Q: What surface does this nanobody cover on its target, a cupin domain-containing protein from Micrococcales?

Target sequence: MSSEVQIDNPEVRATRWTLAQGEETGQHRHEYDYVVVPLAVARMQVHHADGTKTTSELATGESYYKPAGAEHNVRNEDAEVLDFVEVEIVRPRPQA

Starting nanobody: QVQLQESGGGLVQAGGSLRLSCAASGTDLSRDYVGWYRQAPGKERELVAGIQSGGGTEYADSVKSRFTISRDNAKNTVYLQMNSLKPEDTAVYYCAAEPQYYGGKLYWGQGTQVTVSS

Folding the sequences together gives this model.
């Protein structure tokens, strides 16, 4: 697998993940709220911290938002390369 | 206030089908993450299926290919079609909605019982 940090500043962090068949991100916990942006049709196996496993299917560009605290390992079990960007919201705007 | 109401639960024989409904007020489910969770006695609540506002879906491996989550935006309702039911699917099923914005929180329904007899 590969990961490339595209943006890393006090406000946001964007990381592109590229996983070939059988590759995985490794177990990790999201400290910040984040957005996932699929760059290709994505089918990913997610191993959650509570022991459950889910399979997610996303079309290219079908972005979604997740709150901080998710802990999981993302694995690509398909022959097609899994390719997506995670954008973490490191410093959300203070509420007035 | 956000309110979620599940319906469609009941008693069914193994191999049968049920369709659960989650109707909402106080939130627009087409813009939320909506998940179906289940909890059997003595077990922790687990995610069964989820649908993102953009249409992406996820399924627990234990129900993959047997269950289908869908959304009817005109009725502000999310469904869980459950086919090929097994006794191990017996649980209280809950829907939950999470608005997709910073500070959004997960809202739960009251649950509907599904009992699968052998």
């Amino acid at each position: 697998m590969s990961s490339e940090v595209q943006i890393d500043n006090p406000e946001v962090r964007a990381t592109r993940w590229t996983l070939a068949q059988g590759e995985e991100t490794g177990q990790h916990r999201h400290e910040y709220d984040y957005v996932v942006v699929p760059l290709a049709v994505a089918r990913m196996q997610v191993h959650h911290a509570d022991g459950t496993k889910t399979t997610s299917e996303l079309a290219t560009g079908e972005s979604y938002y997740k709150p901080a605290g998710a802990e999981h390992n993302v694995r690509n079990e398909d022959a097609e390369v899994l390719d997506f960007v995670e954008v973490e919201i490191v410093r959300p705007r203070p509420q007035a | 206030q956000v309110q979620l109401q599940e319906s469609g639960g009941g008693l069914v024989q193994a191999g049968g089908s049920l369709r659960l409904s989650c109707a909402a007020s106080g939130t627009d489910l087409s813009r939320d993450y909506v998940g179906w969770y289940r909890q059997a006695p003595g077990k922790e609540r687990e995610l069964v299926a989820g649908i993102q506002s953009g249409g992406g879906t996820e399924y627990a491996d234990s129900v993959k290919s047997r269950f289908t989550i869908s959304r009817d935006n005109a009725k502000n309702t999310v469904y869980l079609q459950m086919n090929s039911l097994k006794p191990e699917d017996t649980a209280v099923y809950y829907c939950a909605a999470e608005p997709q914005y910073y500070g959004g929180k997960l809202y739960w329904g009251q649950g509907t019982q599904v009992t699968v007899s052998s």

A: It covers a stretch of strands and their neighbouring loops. The binder's CDR2 and adjacent framework pair backbone to backbone with the target strand around K53 to E57, while CDR3 lies over target Y65, P67, D33 and P92. Numbering is sequential along each chain, without an antibody scheme. All structures and binding effects here are computed, not measured, and may be mistaken.

Q: Taking the starting nanobody as the parent, the best design so far, is complex formation favoured or disfavoured by G54L and E58W in CDR2?

A: Disfavoured, in the prediction. In the parent, G54 grazes target E62 and E58 rests against target S56. Both edits add hydrophobic bulk beside polar residues, but the design has no reliable pose to show whether either crowds the site.

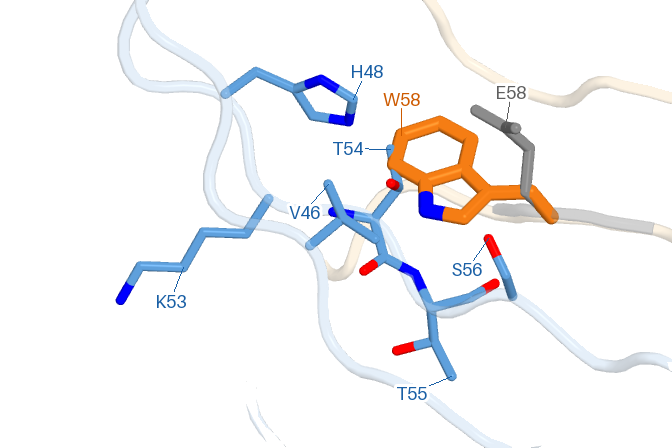
E58W overlaid on the parent's pose near target T54, T55 and S56, with the old side chain gray, the new one orange and target residues blue. In every panel, a dashed line is a polar contact in that particular model; the text goes by what most predictions agree on, which may be fewer bonds.

Q: Are G54K and G55K tolerated without loss of affinity?

A: No, predicted affinity falls. Both CDR2 glycines brush target E62, so lysines might seem complementary, yet no dependable pose emerges. The loop may need some of the backbone freedom that glycine provides.

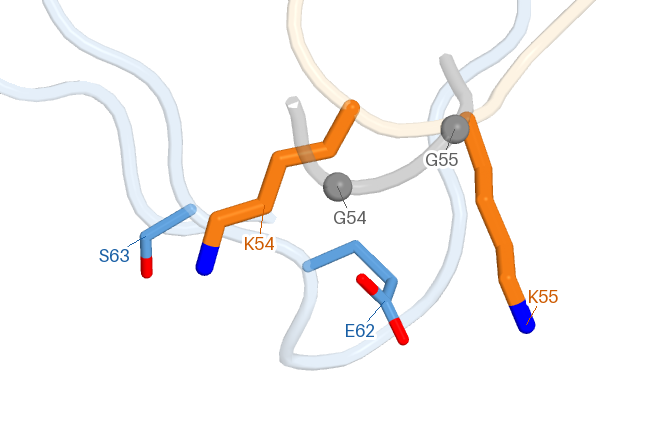
G54K and G55K beside target E62 and S63.

Q: Do Y59L in CDR2 and E98F in CDR3 reduce the binder's hold?

A: Yes, the modelled hold is reduced. Y59 pairs with target T55 through its backbone, which leucine could also do, and E98 lies against target P67, where phenylalanine would remove a charge. With the new pose uncertain, neither edit can be singled out.

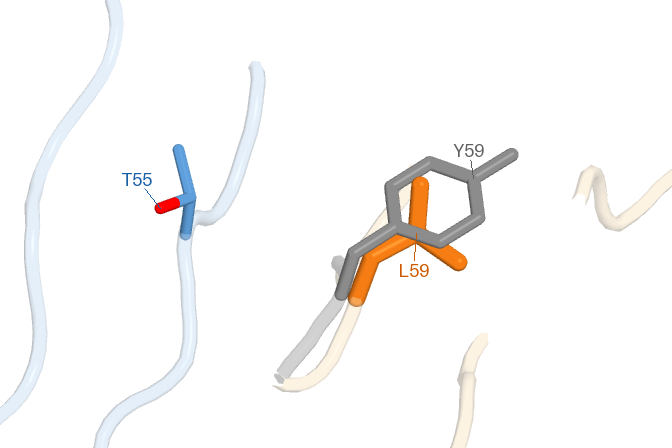
Y59L beside target T55.

Q: Are E58R, Y59H and Y102I likely to harm binding?

A: Yes, they are predicted to be harmful. They reverse the charge beside target S56, change the residue paired with target T55, and remove the CDR3 ring lying on target D33 and P92. No trustworthy pose remains to separate these effects.

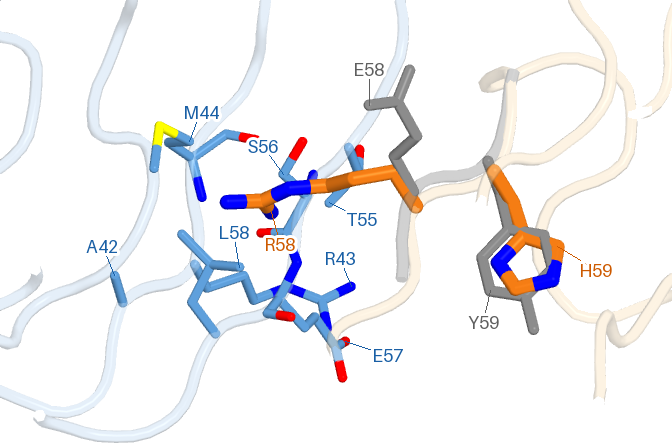
E58R and Y59H overlaid on the parent's pose near target R43, T55 and S56.

Q: Do G56A and Q100R favour or disfavour the complex?

A: They are computed to disfavour it. G56 in CDR2 skims target E57, L58 and E62, and Q100 in CDR3 leans on target Y65. Even a methyl group might be awkward at 56, though the design cannot be placed firmly enough to tell.

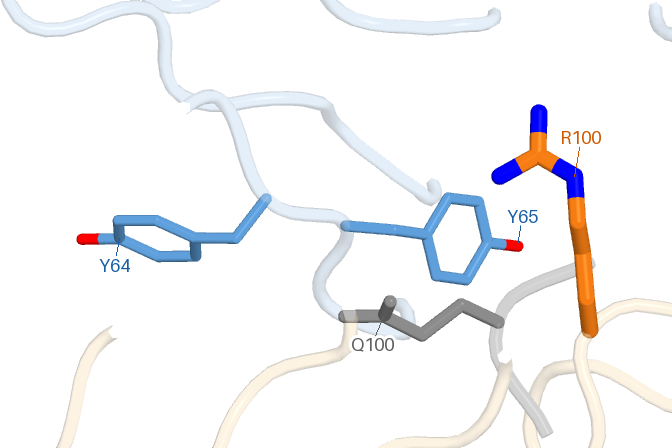
Q100R beside target Y64 and Y65.

Q: Does affinity withstand Y33D in CDR1 with G54A?

A: No, some is expected to be lost. Binder Y33 only just reaches target K66, and G54 only just reaches target E62. Aspartate could in principle attract that lysine, but no settled pose supports the idea, and such faint contacts explain little.

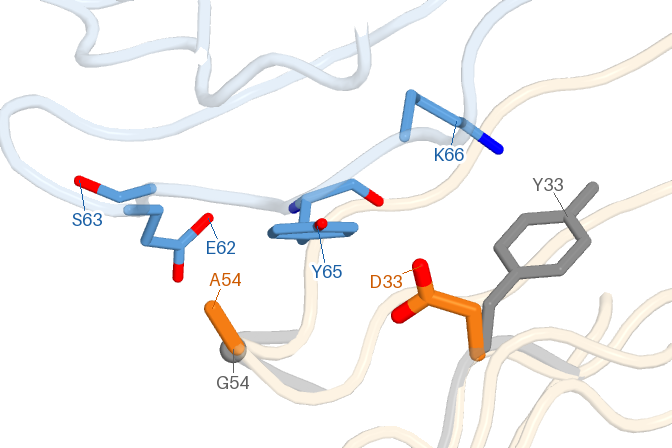
Y33D and G54A overlaid on the parent's pose near target E62, Y65 and K66.

Q: Do G55P, E58M and Y101F loosen the hold?

A: Yes, the predicted hold weakens, and the pose is unresolved. Proline restricts the loop near target E62, methionine removes the acid beside target S56, and phenylalanine drops a hydroxyl from a CDR3 residue grazing target Y65. Any could contribute.

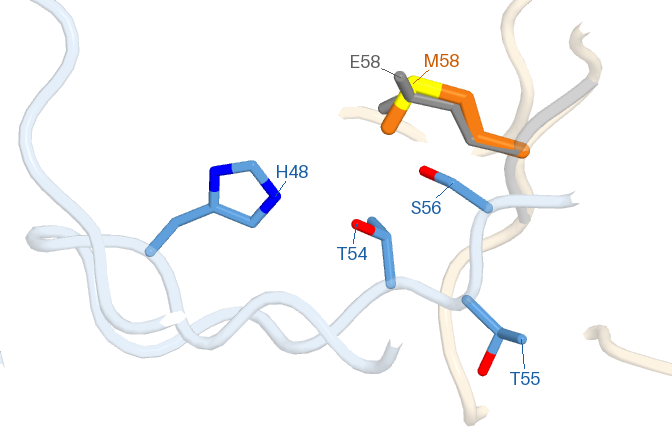
E58M overlaid on the parent's pose near target H48, T54 and S56.

Q: Are Q52H and Y59K in CDR2 likely to be harmful?

A: No, they are predicted to be beneficial, and this design becomes the parent. H52 lies against target Y64 as glutamine did, and K59 keeps the backbone pairing with target T55. A histidine ring may suit the tyrosine better, but these unchanged contacts do not explain the gain.

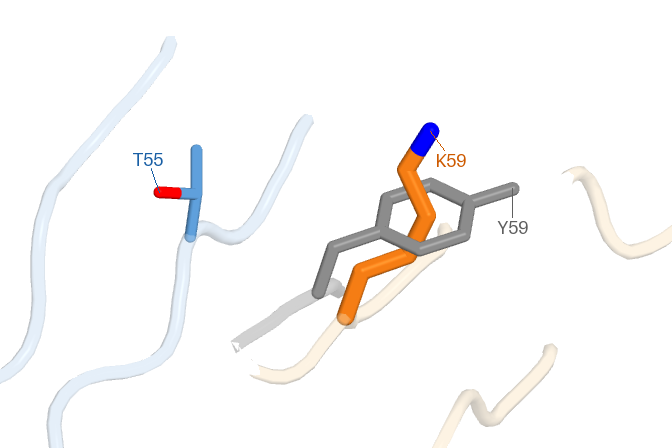
Y59K beside target T55.

Q: Is complex formation helped or hindered by G56R, Q100S and Y102V?

A: Strongly hindered, in the model. In this parent, G56 hydrogen-bonds through its backbone to target E62, Q100 rests on target Y65, and Y102 lightly touches target D33 and Y65. Arginine may crowd CDR2 while the smaller residues withdraw CDR3 surface, but no credible pose confirms this.

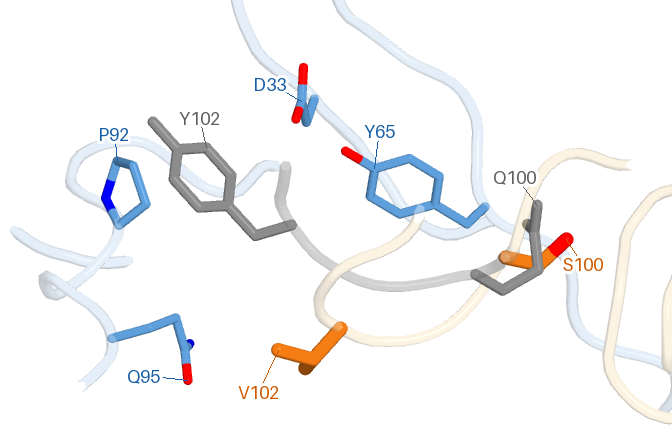
Q100S and Y102V overlaid on the parent's pose near target D33, Y65 and P92.

Q: Are G56S and Q100I tolerated?

A: No, predicted affinity drops sharply, with no convincing pose. G56's backbone bond to target E62 may depend on having no side chain there. However, every G56 edit also comes with a change to Q100, the residue on target Y65, so their effects are entangled.

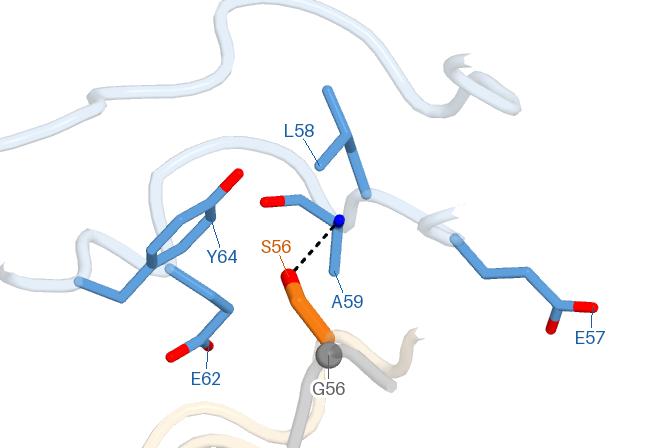
G56S among target E57, L58, E62 and Y64.

Q: Do E58L and K59N weaken the binder's grip?

A: Yes, the modelled grip is much weaker and the placement uncertain. The parent's E58 hydrogen-bonds to target T54 and forms a salt bridge with target K66, and leucine can do neither. That is a plausible cause, although K59, paired with target T55, changes too.

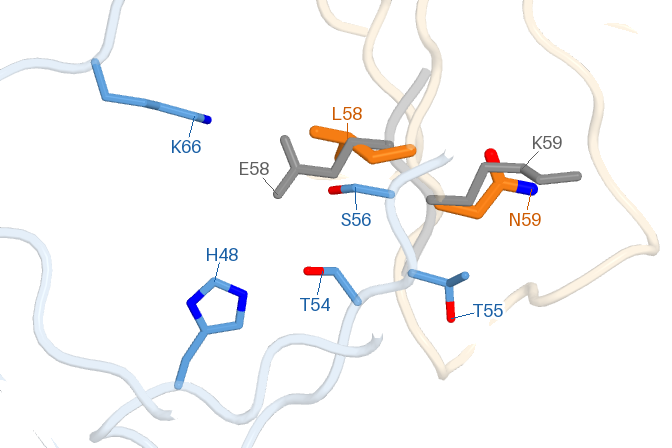
E58L and K59N overlaid on the parent's pose near target T54, T55 and K66.

Q: Is harm likely from D32N, E58D and Y101S?

A: No, a large benefit is predicted, and all three pass into the new parent. The shorter D58 gives up target T54 and K66 and hydrogen-bonds to target S56. N32 in CDR1 stays off the interface, and S101 merely brushes target D33 and Y65. Its neighbour Y102 gains contact with target D33 and a backbone hydrogen bond to target Y65. The shorter acid may fit the strand better, or serine may let CDR3 settle.

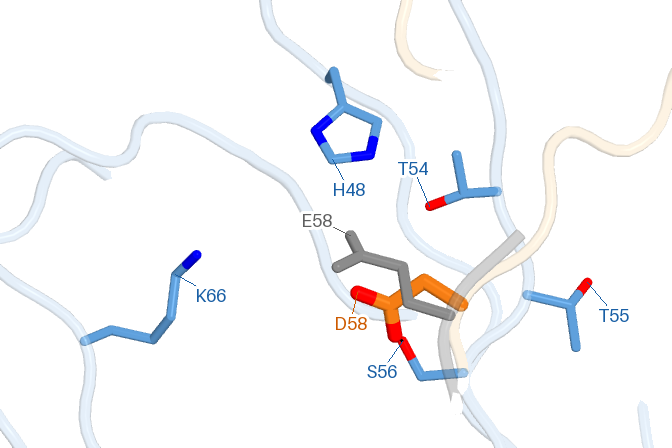
E58D near target T54, S56 and K66.

Q: Do L29F in CDR1 and G54L favour or disfavour complex formation?

A: They favour it in the prediction, and both are carried forward. Position 29 makes no lasting target contact with either residue, whereas L54 rests against target E62, which glycine only grazed. Leucine probably covers the nonpolar stem of that glutamate. Its earlier loss alongside E58W may therefore reflect the tryptophan or the different parent.

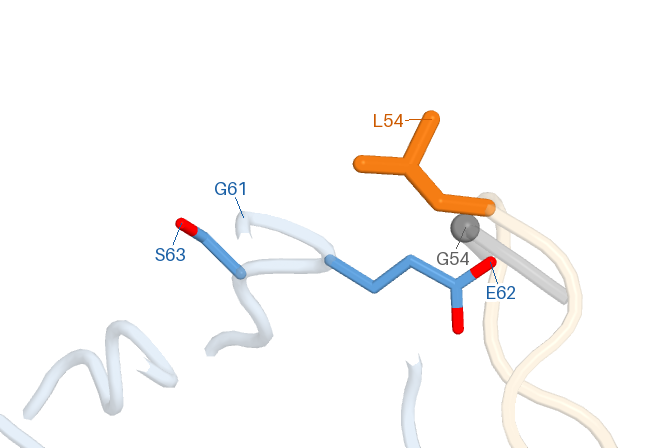
G54L beside target G61, E62 and S63.

Q: Are L54P, G55Q and S101E accepted without loss of affinity?

A: No, the computed loss is large. P54 still lies against target E62, and positions 55 and 101 remain marginal contacts. However, the backbone hydrogen bonds from G56 to target E62 and from Y102 to target Y65 disappear, suggesting that both loops shift.

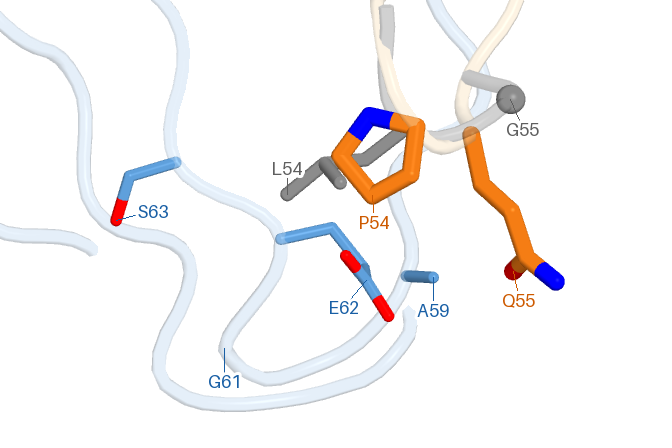
L54P and G55Q near target G61, E62 and S63.

Q: Do L54P and P99I reduce the hold?

A: Yes, a weaker hold is predicted. P54 keeps the contact with target E62, and CDR3 position 99 has no persistent target contact before or after. Yet the parent's salt bridge from E98 to target K66 is lost, perhaps because P99 helps position its neighbour.

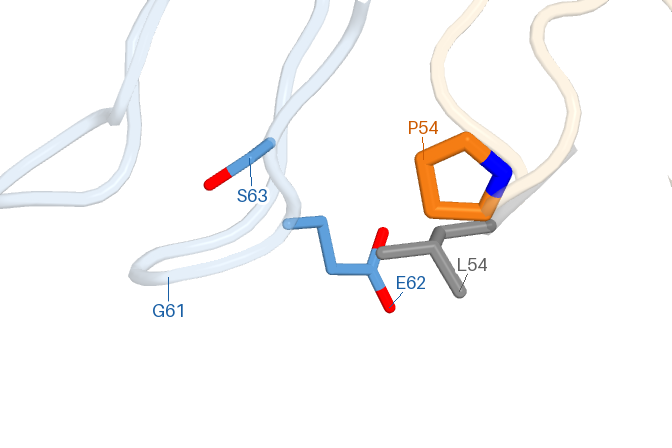
L54P beside target G61, E62 and S63.

Q: Are D58L and Y102R likely to damage binding?

A: Yes, severely, according to the prediction, which finds no reliable pose. Leucine cannot replace D58's hydrogen bond to target S56. Arginine removes the ring resting on target P92 and might also disturb Y102's backbone bond to target Y65.

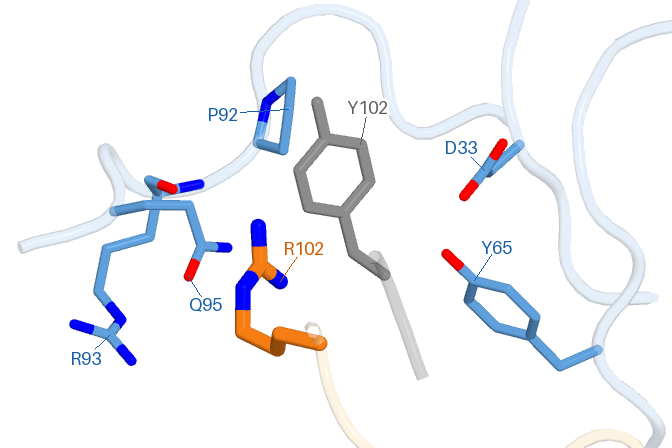
Y102R overlaid on the parent's pose near target D33, Y65 and P92.

Q: Is the complex favoured or disfavoured by L54P with L106E in CDR3?

A: Strongly disfavoured, as modelled. P54 stays against target E62, and position 106 remains away from the target. Y102, though, loses its bond to target Y65 and moves from target P92 to R93. A charge at 106 may unsettle CDR3 from within, but proline could also contribute.

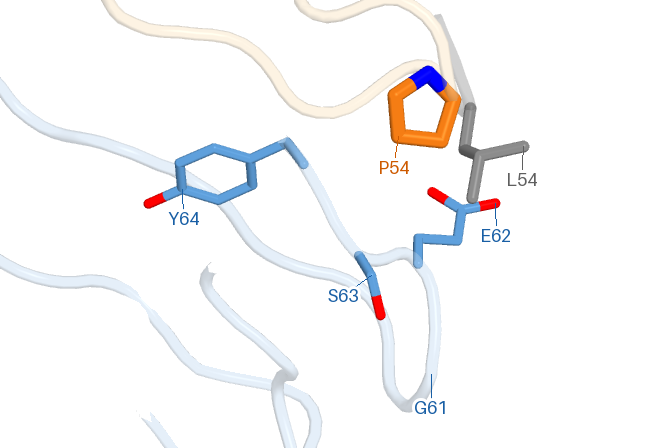
L54P near target E62, S63 and Y64.

Q: Is D28I in CDR1 tolerated together with L54P?

A: No, expected affinity falls steeply. Position 28 stays clear of the target and P54 still meets target E62, but G56 loses its bond to that glutamate and E98 leaves target P67. Every design containing P54 fares worse, so its rigid backbone is a suspect, though it never appears alone.

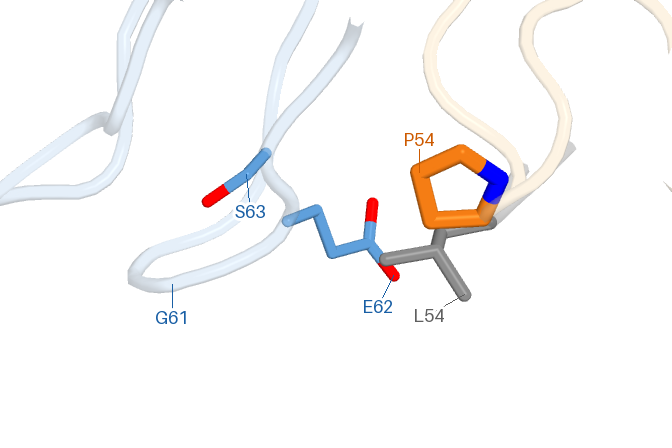
L54P beside target G61, E62 and S63.

Q: Do H52Q and D58E lessen the hold?

A: Yes, the predicted hold is greatly reduced. Both restore starting residues. H52 touches target L58 and Y64, while glutamine reaches only Y64. E58 rests against target S56 without aspartate's hydrogen bond, and E98 loses its salt bridge to target K66. This supports histidine and aspartate as a pair, without dividing the credit.

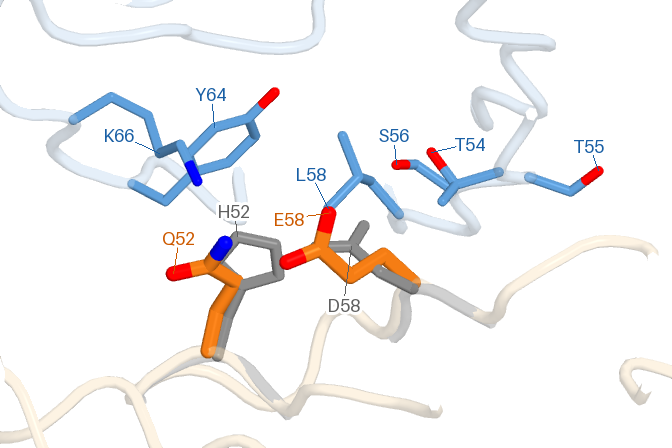
H52Q and D58E near target S56, L58, Y64 and K66.

Q: Which design is best overall?

A: The one carrying L29F, D32N, Q52H, G54L, E58D, Y59K and Y101S. It is predicted to bind far better than the start, with a confidently modelled interface.

Its sequence: QVQLQESGGGLVQAGGSLRLSCAASGTDFSRNYVGWYRQAPGKERELVAGIHSLGGTDKADSVKSRFTISRDNAKNTVYLQMNSLKPEDTAVYYCAAEPQSYGGKLYWGQGTQVTVSS

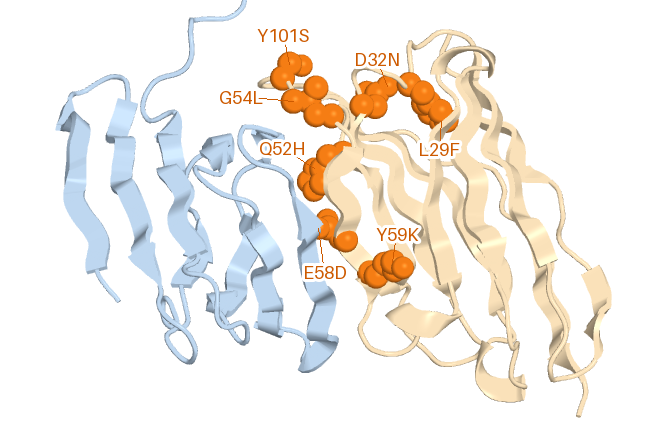
The whole final complex, with the target pale blue, the binder pale orange and side chains that differ from the start as orange spheres.

Q: What does this target want from a binder?

A: The predictions favour backbone pairing along its strand, with binder T57, K59 and framework D61 meeting target E57, T55 and K53. Around that, they favour a histidine ring at binder 52 against target L58 and Y64, leucine at 54 and glycine at 56 beside target E62, and a short acid at 58 for target S56. In CDR3, they favour an acid at 98 for target K66 and P67, and tyrosine at 102, with its ring on target P92 and its backbone bonded to target Y65.

They disfavour designs with proline at 54, hydrophobic or positive residues at 58, or replacements for G55, G56, Q100 or Y102. Since edits always come in groups, these preferences for single positions remain inferences.